Researcher: The target is an HTH gntR-type domain-containing protein, with the sequence MSQAASPRGTFQQIADALKAEIDEDQELAELPAVSELMDRYAVSRGVVLRAFQVLRGSGDAEPVPGGRWRVIRSGDVVDRRPLEERIAAIITDDRLEAGAAFPSASALATRFSVSRPTVTKALDKLEAAGVLASGGQGKVRTVRAVPNREGRS

The starting minibinder is SEEERRRRVFRESLHDIADFMEDFLEKNGDKELLEELEKAKGLGDEAKKRAFKRIARKIARRYGDFRREFIQLIRLFRENGYDDHVEFLEEFLQ

Modelled complex:
């Protein structure tokens, strides 16, 4: 039997309540804003953030740079690969050929729900790894043709 | 206004410090310092800040992991973009 003065900390009780909301509302895609939860539960910012960390640790939510935290659901494919590997998978997923234009940093930021500077860092890694090539000044990157050179160099 | 924003951050940061110390003391079973903390919550802002610093020093002397956990709280605020609150919390830890 649960008590109102449970020995569990306040942030753990809030995490439990948020988990119940996640389970009850299958269309909930993002956690409420931190300021909204501070008001709802009459708690400080740090308590809300610690509750979010509990949900992250249980795999129920994850941070989104520059945005509200995302809800993770049972049956979702949680891709925990480094961002650059997730971005590189677009070549296969979208059936891009060597020389094809790669999506812009803005499009990728939207697609992966991350900031544009974060995307740019990942794109730089892919360029350095030989997966993408520079498209020239002010142009998007392109898919490199390195795989069709299979060791004949 | 700018002054209203600074006062809001100040009050919010004190609230965060109080909640953090309360949770820390509860998990360590320190009823004496919990009672001292509860009394300090009733003080005006400047007196409250001074009392919280005194209590935090007592906690740090009694419990070796307090400063490390407080630094972890600061990192959590920074990771979530609360730079004004981070500034206050870092100053408080000094």
């Amino acid at each position: 039997m649960s008590q109102a003065a449970s020995p569990r900390g306040t942030f753990q009780q809030i995490a439990d309540a948020l988990k119940a909301e996640i389970d009850e509302d299958q269309e909930l895609a993002e956690l409420p804003a931190v300021s909204e939860l501070m008001d709802r539960y009459a708690v400080s910012r740090g308590v809300v953030l610690r509750a979010f960390q509990v949900l992250r640790g249980s795999g129920d939510a994850e941070p989104v740079p520059g945005g509200r935290w995302r809800v993770i659901r049972s049956g979702d494919v949680v891709d925990r690969r480094p961002l650059e590997e997730r971005i590189a998978a677009i070549i296969t997923d979208d059936r891009l050929e060597a020389g094809a234009a790669f999506p812009s940093a803005s499009a990728l930021a939207t697609r992966f729900s991350v900031s544009r500077p974060t995307v740019t860092k990942a794109l730089d890694k892919l360029e350095a790894a030989g997966v993408l090539a520079s498209g020239g000044q002010g142009k998007v990157r392109t898919v490199r043709a390195v795989p069709n050179r299979e060791g004949r160099s | 206004s700018e002054e209203e924003r600074r006062r809001r951050v100040f009050r919010e940061s004190l609230h965060d410090i109080a909640d953090f110390m309360e949770d820390f003391l509860e998990k360590n079973g320190d009823k004496e310092l919990l009672e001292e903390l509860e009394k300090a919550k009733g003080l005006g802002d400047e007196a409250k800040k001074r009392a919280f610093k005194r209590i935090a020093r007592k906690i740090a002397r009694r419990y070796g992991d307090f400063r490390r956990e407080f630094i972890q709280l600061i990192r959590l605020f920074r990771e979530n973009g609360y730079d004004d609150h981070v500034e206050f919390l870092e100053e408080f830890l000094q």

Modeller: All structures and binding changes here are predictions from a computational model, not measurements.

Researcher: What does F77Y, in the binder's fourth helix, do?

Modeller: It is predicted to impair binding severely. F77 lies against the target's R45, G46 and L49. Tyrosine keeps those contacts and adds a hydrogen bond to the G46 backbone, but the pose shifts. The binder's D16 gains a salt bridge with R45 while losing hydrogen bonds to the target's S44 and the R45 backbone, and the binder's H15 leaves S44. Accommodating the hydroxyl probably costs more than its new bond returns.

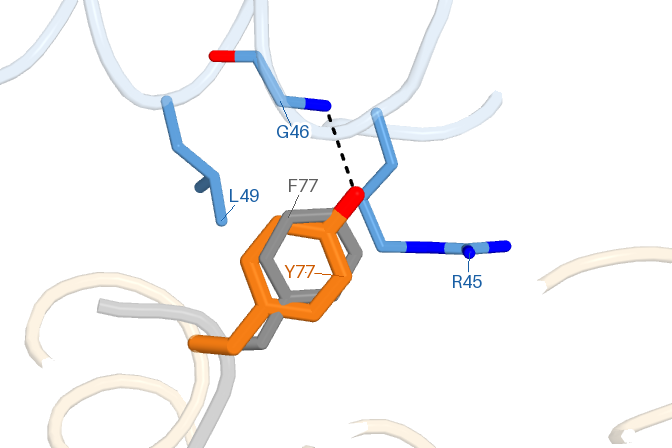
F77Y beside the target's R45, G46 and L49, with the old side chain gray, the new one orange and target residues blue. Here and below, any dashes link polar atoms that lie close in one sampled model; a bond that most other predictions lack is treated as absent in the text.

Researcher: And F77Q at the same position?

Modeller: The calculation strongly disfavors it. Glutamine only grazes the three target residues that the ring covered. The binder's D19 and H85 gain contact with the target's S44 and R45 respectively, while its D16 stops resting against R45. A flexible, polar side chain seems a poor substitute for a flat, nonpolar face.

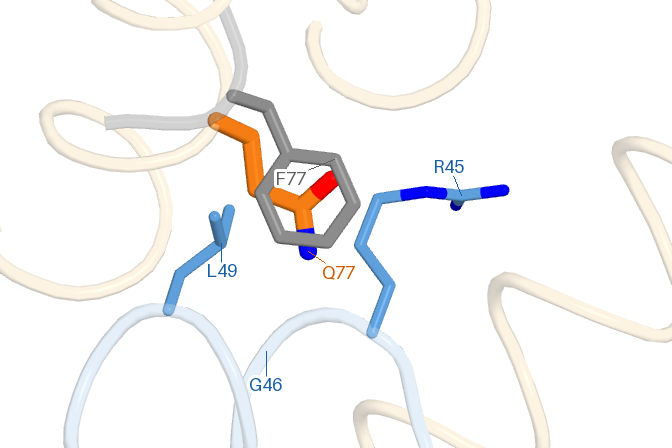
F77Q with the target's R45, G46 and L49.

Researcher: How does E12I, in the first helix, fare?

Modeller: Binding is predicted to suffer greatly. E12 forms a salt bridge with the target's R45, whereas isoleucine has no charge and hardly reaches it. The binder's D16 also loses its packing against that arginine. The lost charge pairing is the likely cause, so we stay with the starting design.

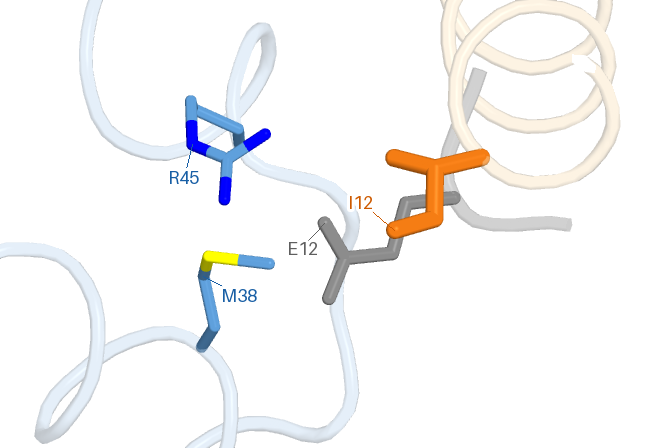
E12I with the target's M38 and R45.

Researcher: What about Y82E, in the loop after the fourth helix?

Modeller: This candidate is disfavored. Y82 spans the target's R45 and L49. Glutamate stays against R45 and forms a salt bridge with it, but gives up L49. The binder's H85 gains contact with R45, while its D16 loses both packing and a backbone hydrogen bond there. An extra charge pair apparently does not make up for these losses.

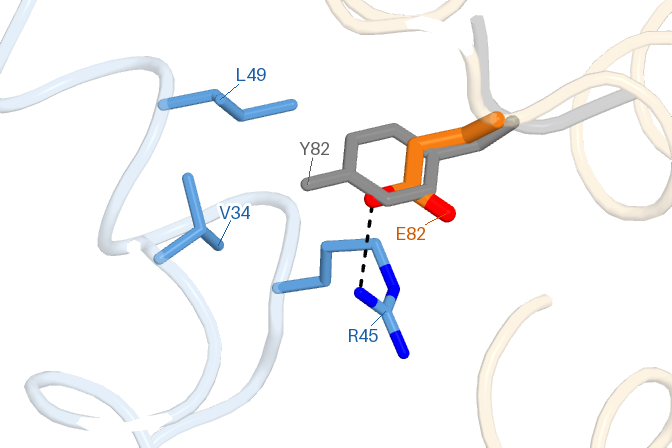
Y82E with the target's V34, R45 and L49.

Researcher: What happens with F77E?

Modeller: It is predicted to impair binding, though less than tyrosine or glutamine. Glutamate touches the target's R45 and L49 but leaves G46, and the binder's D16 again loses its packing with R45. The nearby positive charge might soften the loss, although no salt bridge appears. All three replacements add polarity, which suggests that this patch prefers an unadorned nonpolar ring.

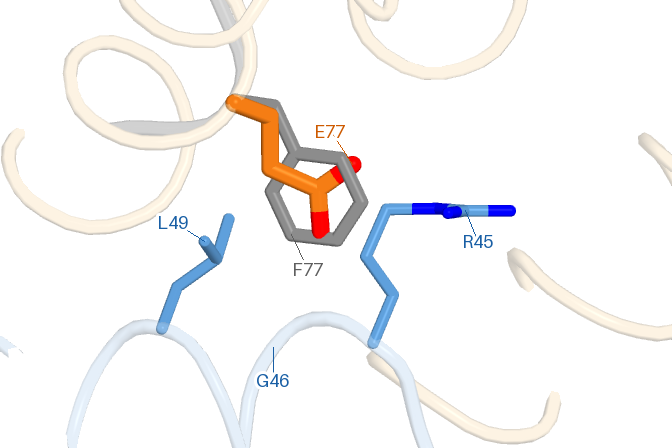
F77E with the target's R45, G46 and L49.

Researcher: How does the fifth helix take H85S?

Modeller: The calculation disfavors the mutation. Histidine only brushes the target's R45, and serine hydrogen-bonds to it. The binder's D16 also gains a salt bridge with R45, and its D19 settles against the target's S44. These gains do not explain the result, so histidine stays without a clear structural reason.

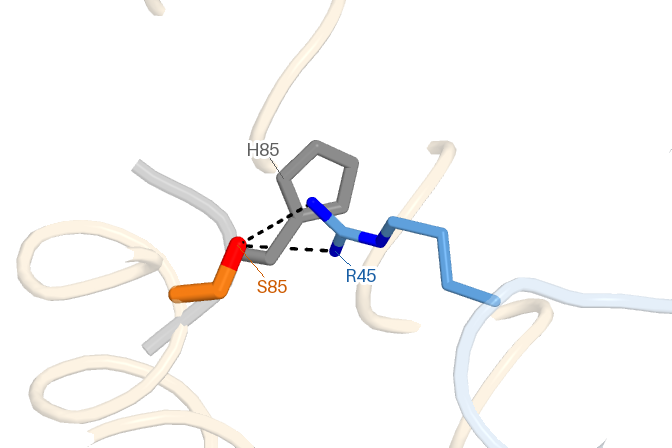
H85S with the target's R45.

Researcher: And Y82L, back in the loop?

Modeller: Weaker binding is predicted. Leucine keeps contact with the target's R45 but loses L49, even as the binder's D19 gains contact with the target's S44. Both the charged and the nonpolar replacement lose L49, so the reach of the tyrosine ring is probably what matters.

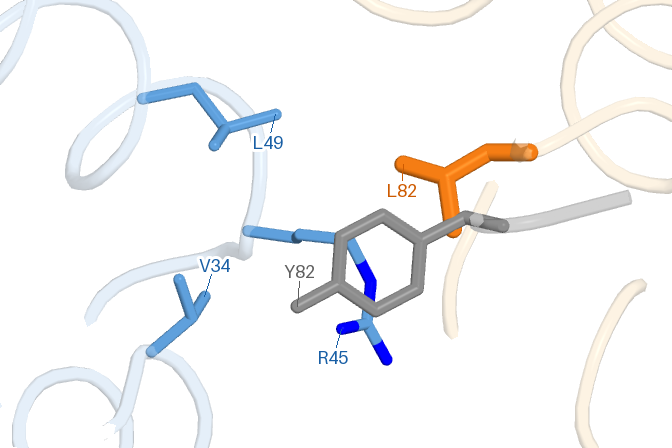
Y82L with the target's V34, R45 and L49.

Researcher: What does D19Y do in the first helix?

Modeller: It is heavily disfavored, leaving the starting sequence as the best design so far. D19 hydrogen-bonds to the side chain and backbone of the target's S44 and rests against V47. Tyrosine retains only the V47 contact. The lost bonds may contribute, or the large ring may fit poorly, and this candidate cannot separate the two.

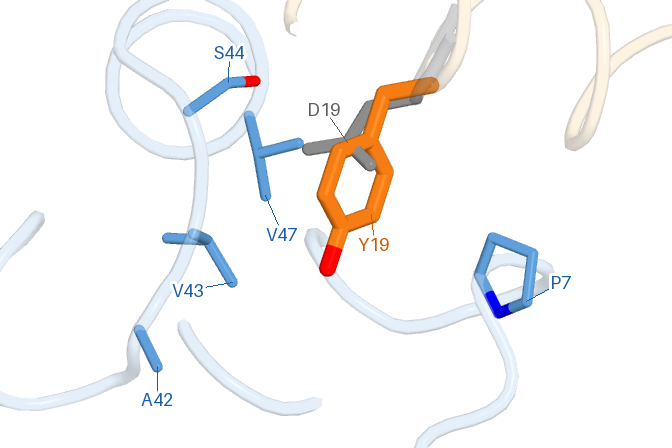
D19Y with the target's P7, A42, V43, S44 and V47.

Researcher: What about H15W, one turn earlier in that helix?

Modeller: This mutation is predicted to improve binding. Histidine touches only the target's S44, while tryptophan lies along A42, V43 and S44, the loop leading into the helix that carries R45. The binder's D19 also gains packing with S44, though its D16 loses packing with R45. The broader ring probably helps by burying more of the loop. H15W is carried forward in the best design so far.

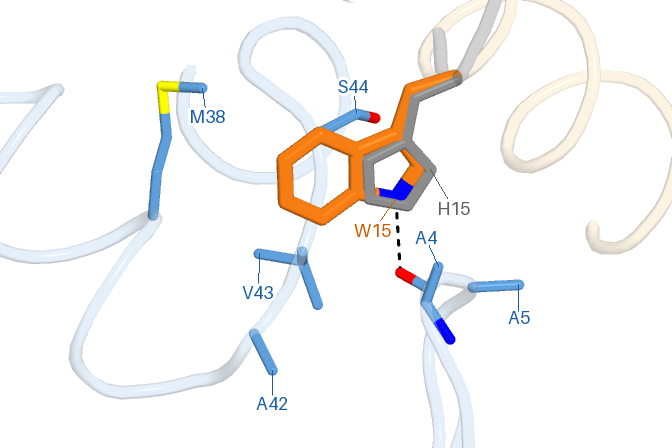
H15W with the target's A4, A5, M38, A42, V43 and S44.

Researcher: On that background, what does K41L in the second helix do?

Modeller: Predicted binding is essentially unchanged. Neither lysine nor leucine makes a lasting contact with the target, so exchanging a charge for a nonpolar group has little to act on at the interface. Lysine stays.

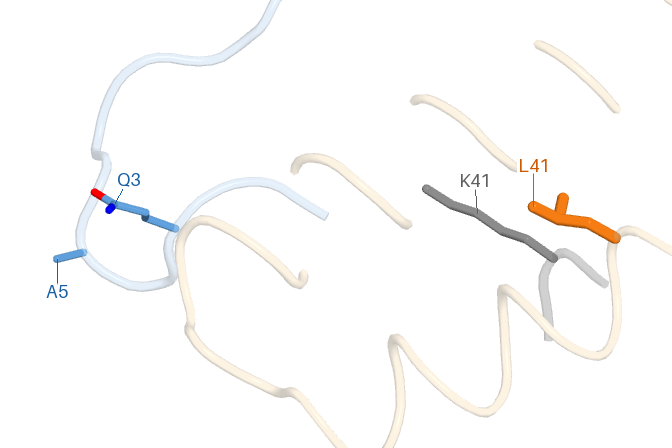
K41L with the target's Q3 and A5.

Researcher: And N80Q, in the fourth helix?

Modeller: The calculation favors it. In the best design so far, N80 rests against the target's L49, without the hydrogen bond to the target's W69 that it made at the start. Glutamine carries the same amide one carbon farther out, leaving L49 to both hydrogen-bond to W69 and lie against it. The binder's L73 also gains contact with the target's G46, and its E79 forms a salt bridge with the target's R56. The longer reach may let this whole helix sit better. N80Q joins H15W in the best design so far.

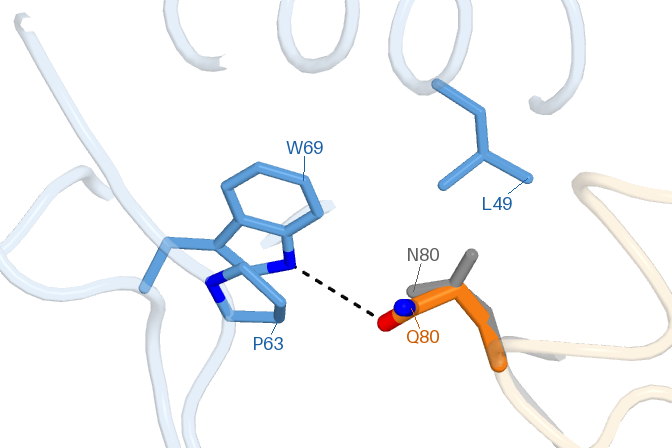
N80Q with the target's L49, P63 and W69.

Researcher: What comes of E26R, in the first helix?

Modeller: The calculation is indifferent to it. Glutamate skims the target's S6, and arginine skims P7 and T10 instead. With such marginal contact, even reversing the charge seems to matter little. The mutation is not kept.

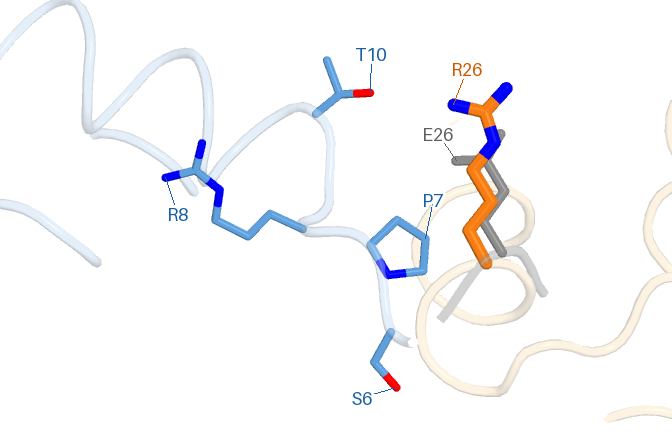
E26R with the target's S6, P7, R8 and T10.

Researcher: How does D19L fare?

Modeller: It leaves predicted binding about the same and is not adopted. Leucine remains against the target's S44 and V47 but cannot make aspartate's hydrogen bonds to S44. The binder's D16 also loses its bond to the target's R45 backbone, and the binder's K27 comes near the like-charged R50 of the target. So D19's hydrogen bonds look dispensable when packing is preserved. Tyrosine's trouble may have been its bulk, although it was assessed before H15W and N80Q were present.

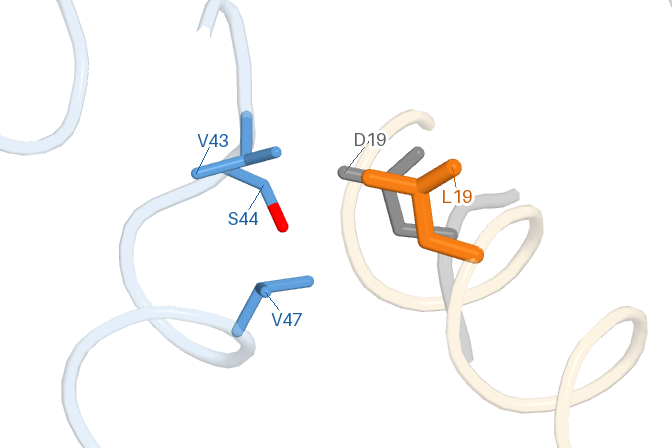
D19L with the target's V43, S44 and V47.

Researcher: What about L73M, in the fourth helix?

Modeller: No real change in binding is predicted. Leucine touches the target's G46 and R50, and methionine keeps only R50. Either nonpolar side chain seems adequate beside the arginine, and the G46 contact appears to add little from this position. Leucine remains.

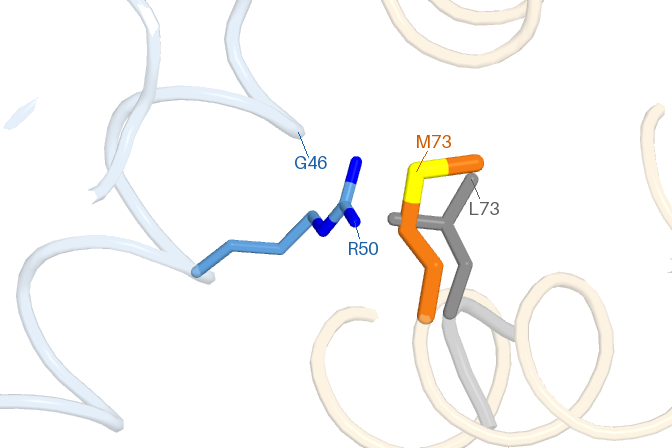
L73M with the target's G46 and R50.

Researcher: And E26D?

Modeller: This candidate is neither favored nor disfavored, so glutamate stays. The shorter acid trades a faint contact with the target's S6 for one with P7. Like the arginine result, this suggests a position on the fringe of the interface.

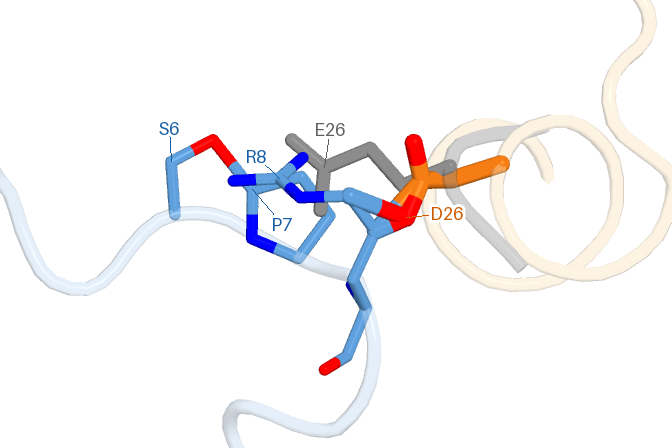
E26D with the target's S6, P7 and R8.

Researcher: Which design is best overall?

Modeller: The one carrying H15W/N80Q. It is predicted to bind far better than the starting design, and its modelled interface is confident. Its sequence is SEEERRRRVFRESLWDIADFMEDFLEKNGDKELLEELEKAKGLGDEAKKRAFKRIARKIARRYGDFRREFIQLIRLFREQGYDDHVEFLEEFLQ

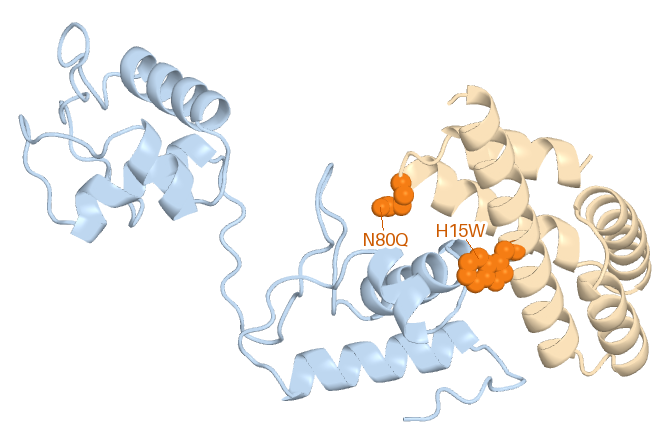
The whole final complex, with the target pale blue, the binder pale orange and the side chains changed by H15W/N80Q as orange spheres.

Researcher: What does this target want from a binder?

Modeller: The predictions favor gripping the target's stretch from A42 to R56 with the binder's first and fourth helices and the loop after the fourth. In the first helix, they favor an acid at 12 to pair with the target's R45 and a broad aromatic at 15 over A42, V43 and S44. Position 19 accepts aspartate or leucine against the target's S44 and V47. The binder's D16 hydrogen-bonds to S44 and the backbone of R45 and G46, while its F20 and D23 meet the target's R50, though these three positions were not varied.

In the fourth helix and loop, the calculation favors phenylalanine at 77 over the target's R45, G46 and L49, tyrosine at 82 spanning R45 and L49, and glutamine at 80 reaching W69. Leucine or methionine serves at 73. The binder's L76, against the target's L49, R50 and Q53, and its E79, paired with R56, add to the modelled interface but were not varied either. Binder positions 26 and 41 tolerate the replacements considered.

The predictions argue against polar groups at 77, losing the acid at 12, a bulky ring at 19, shorter side chains at 82 and serine at 85. A new hydrogen bond or salt bridge is not enough by itself, since the favored mutations are those that also lay more side-chain surface against the target.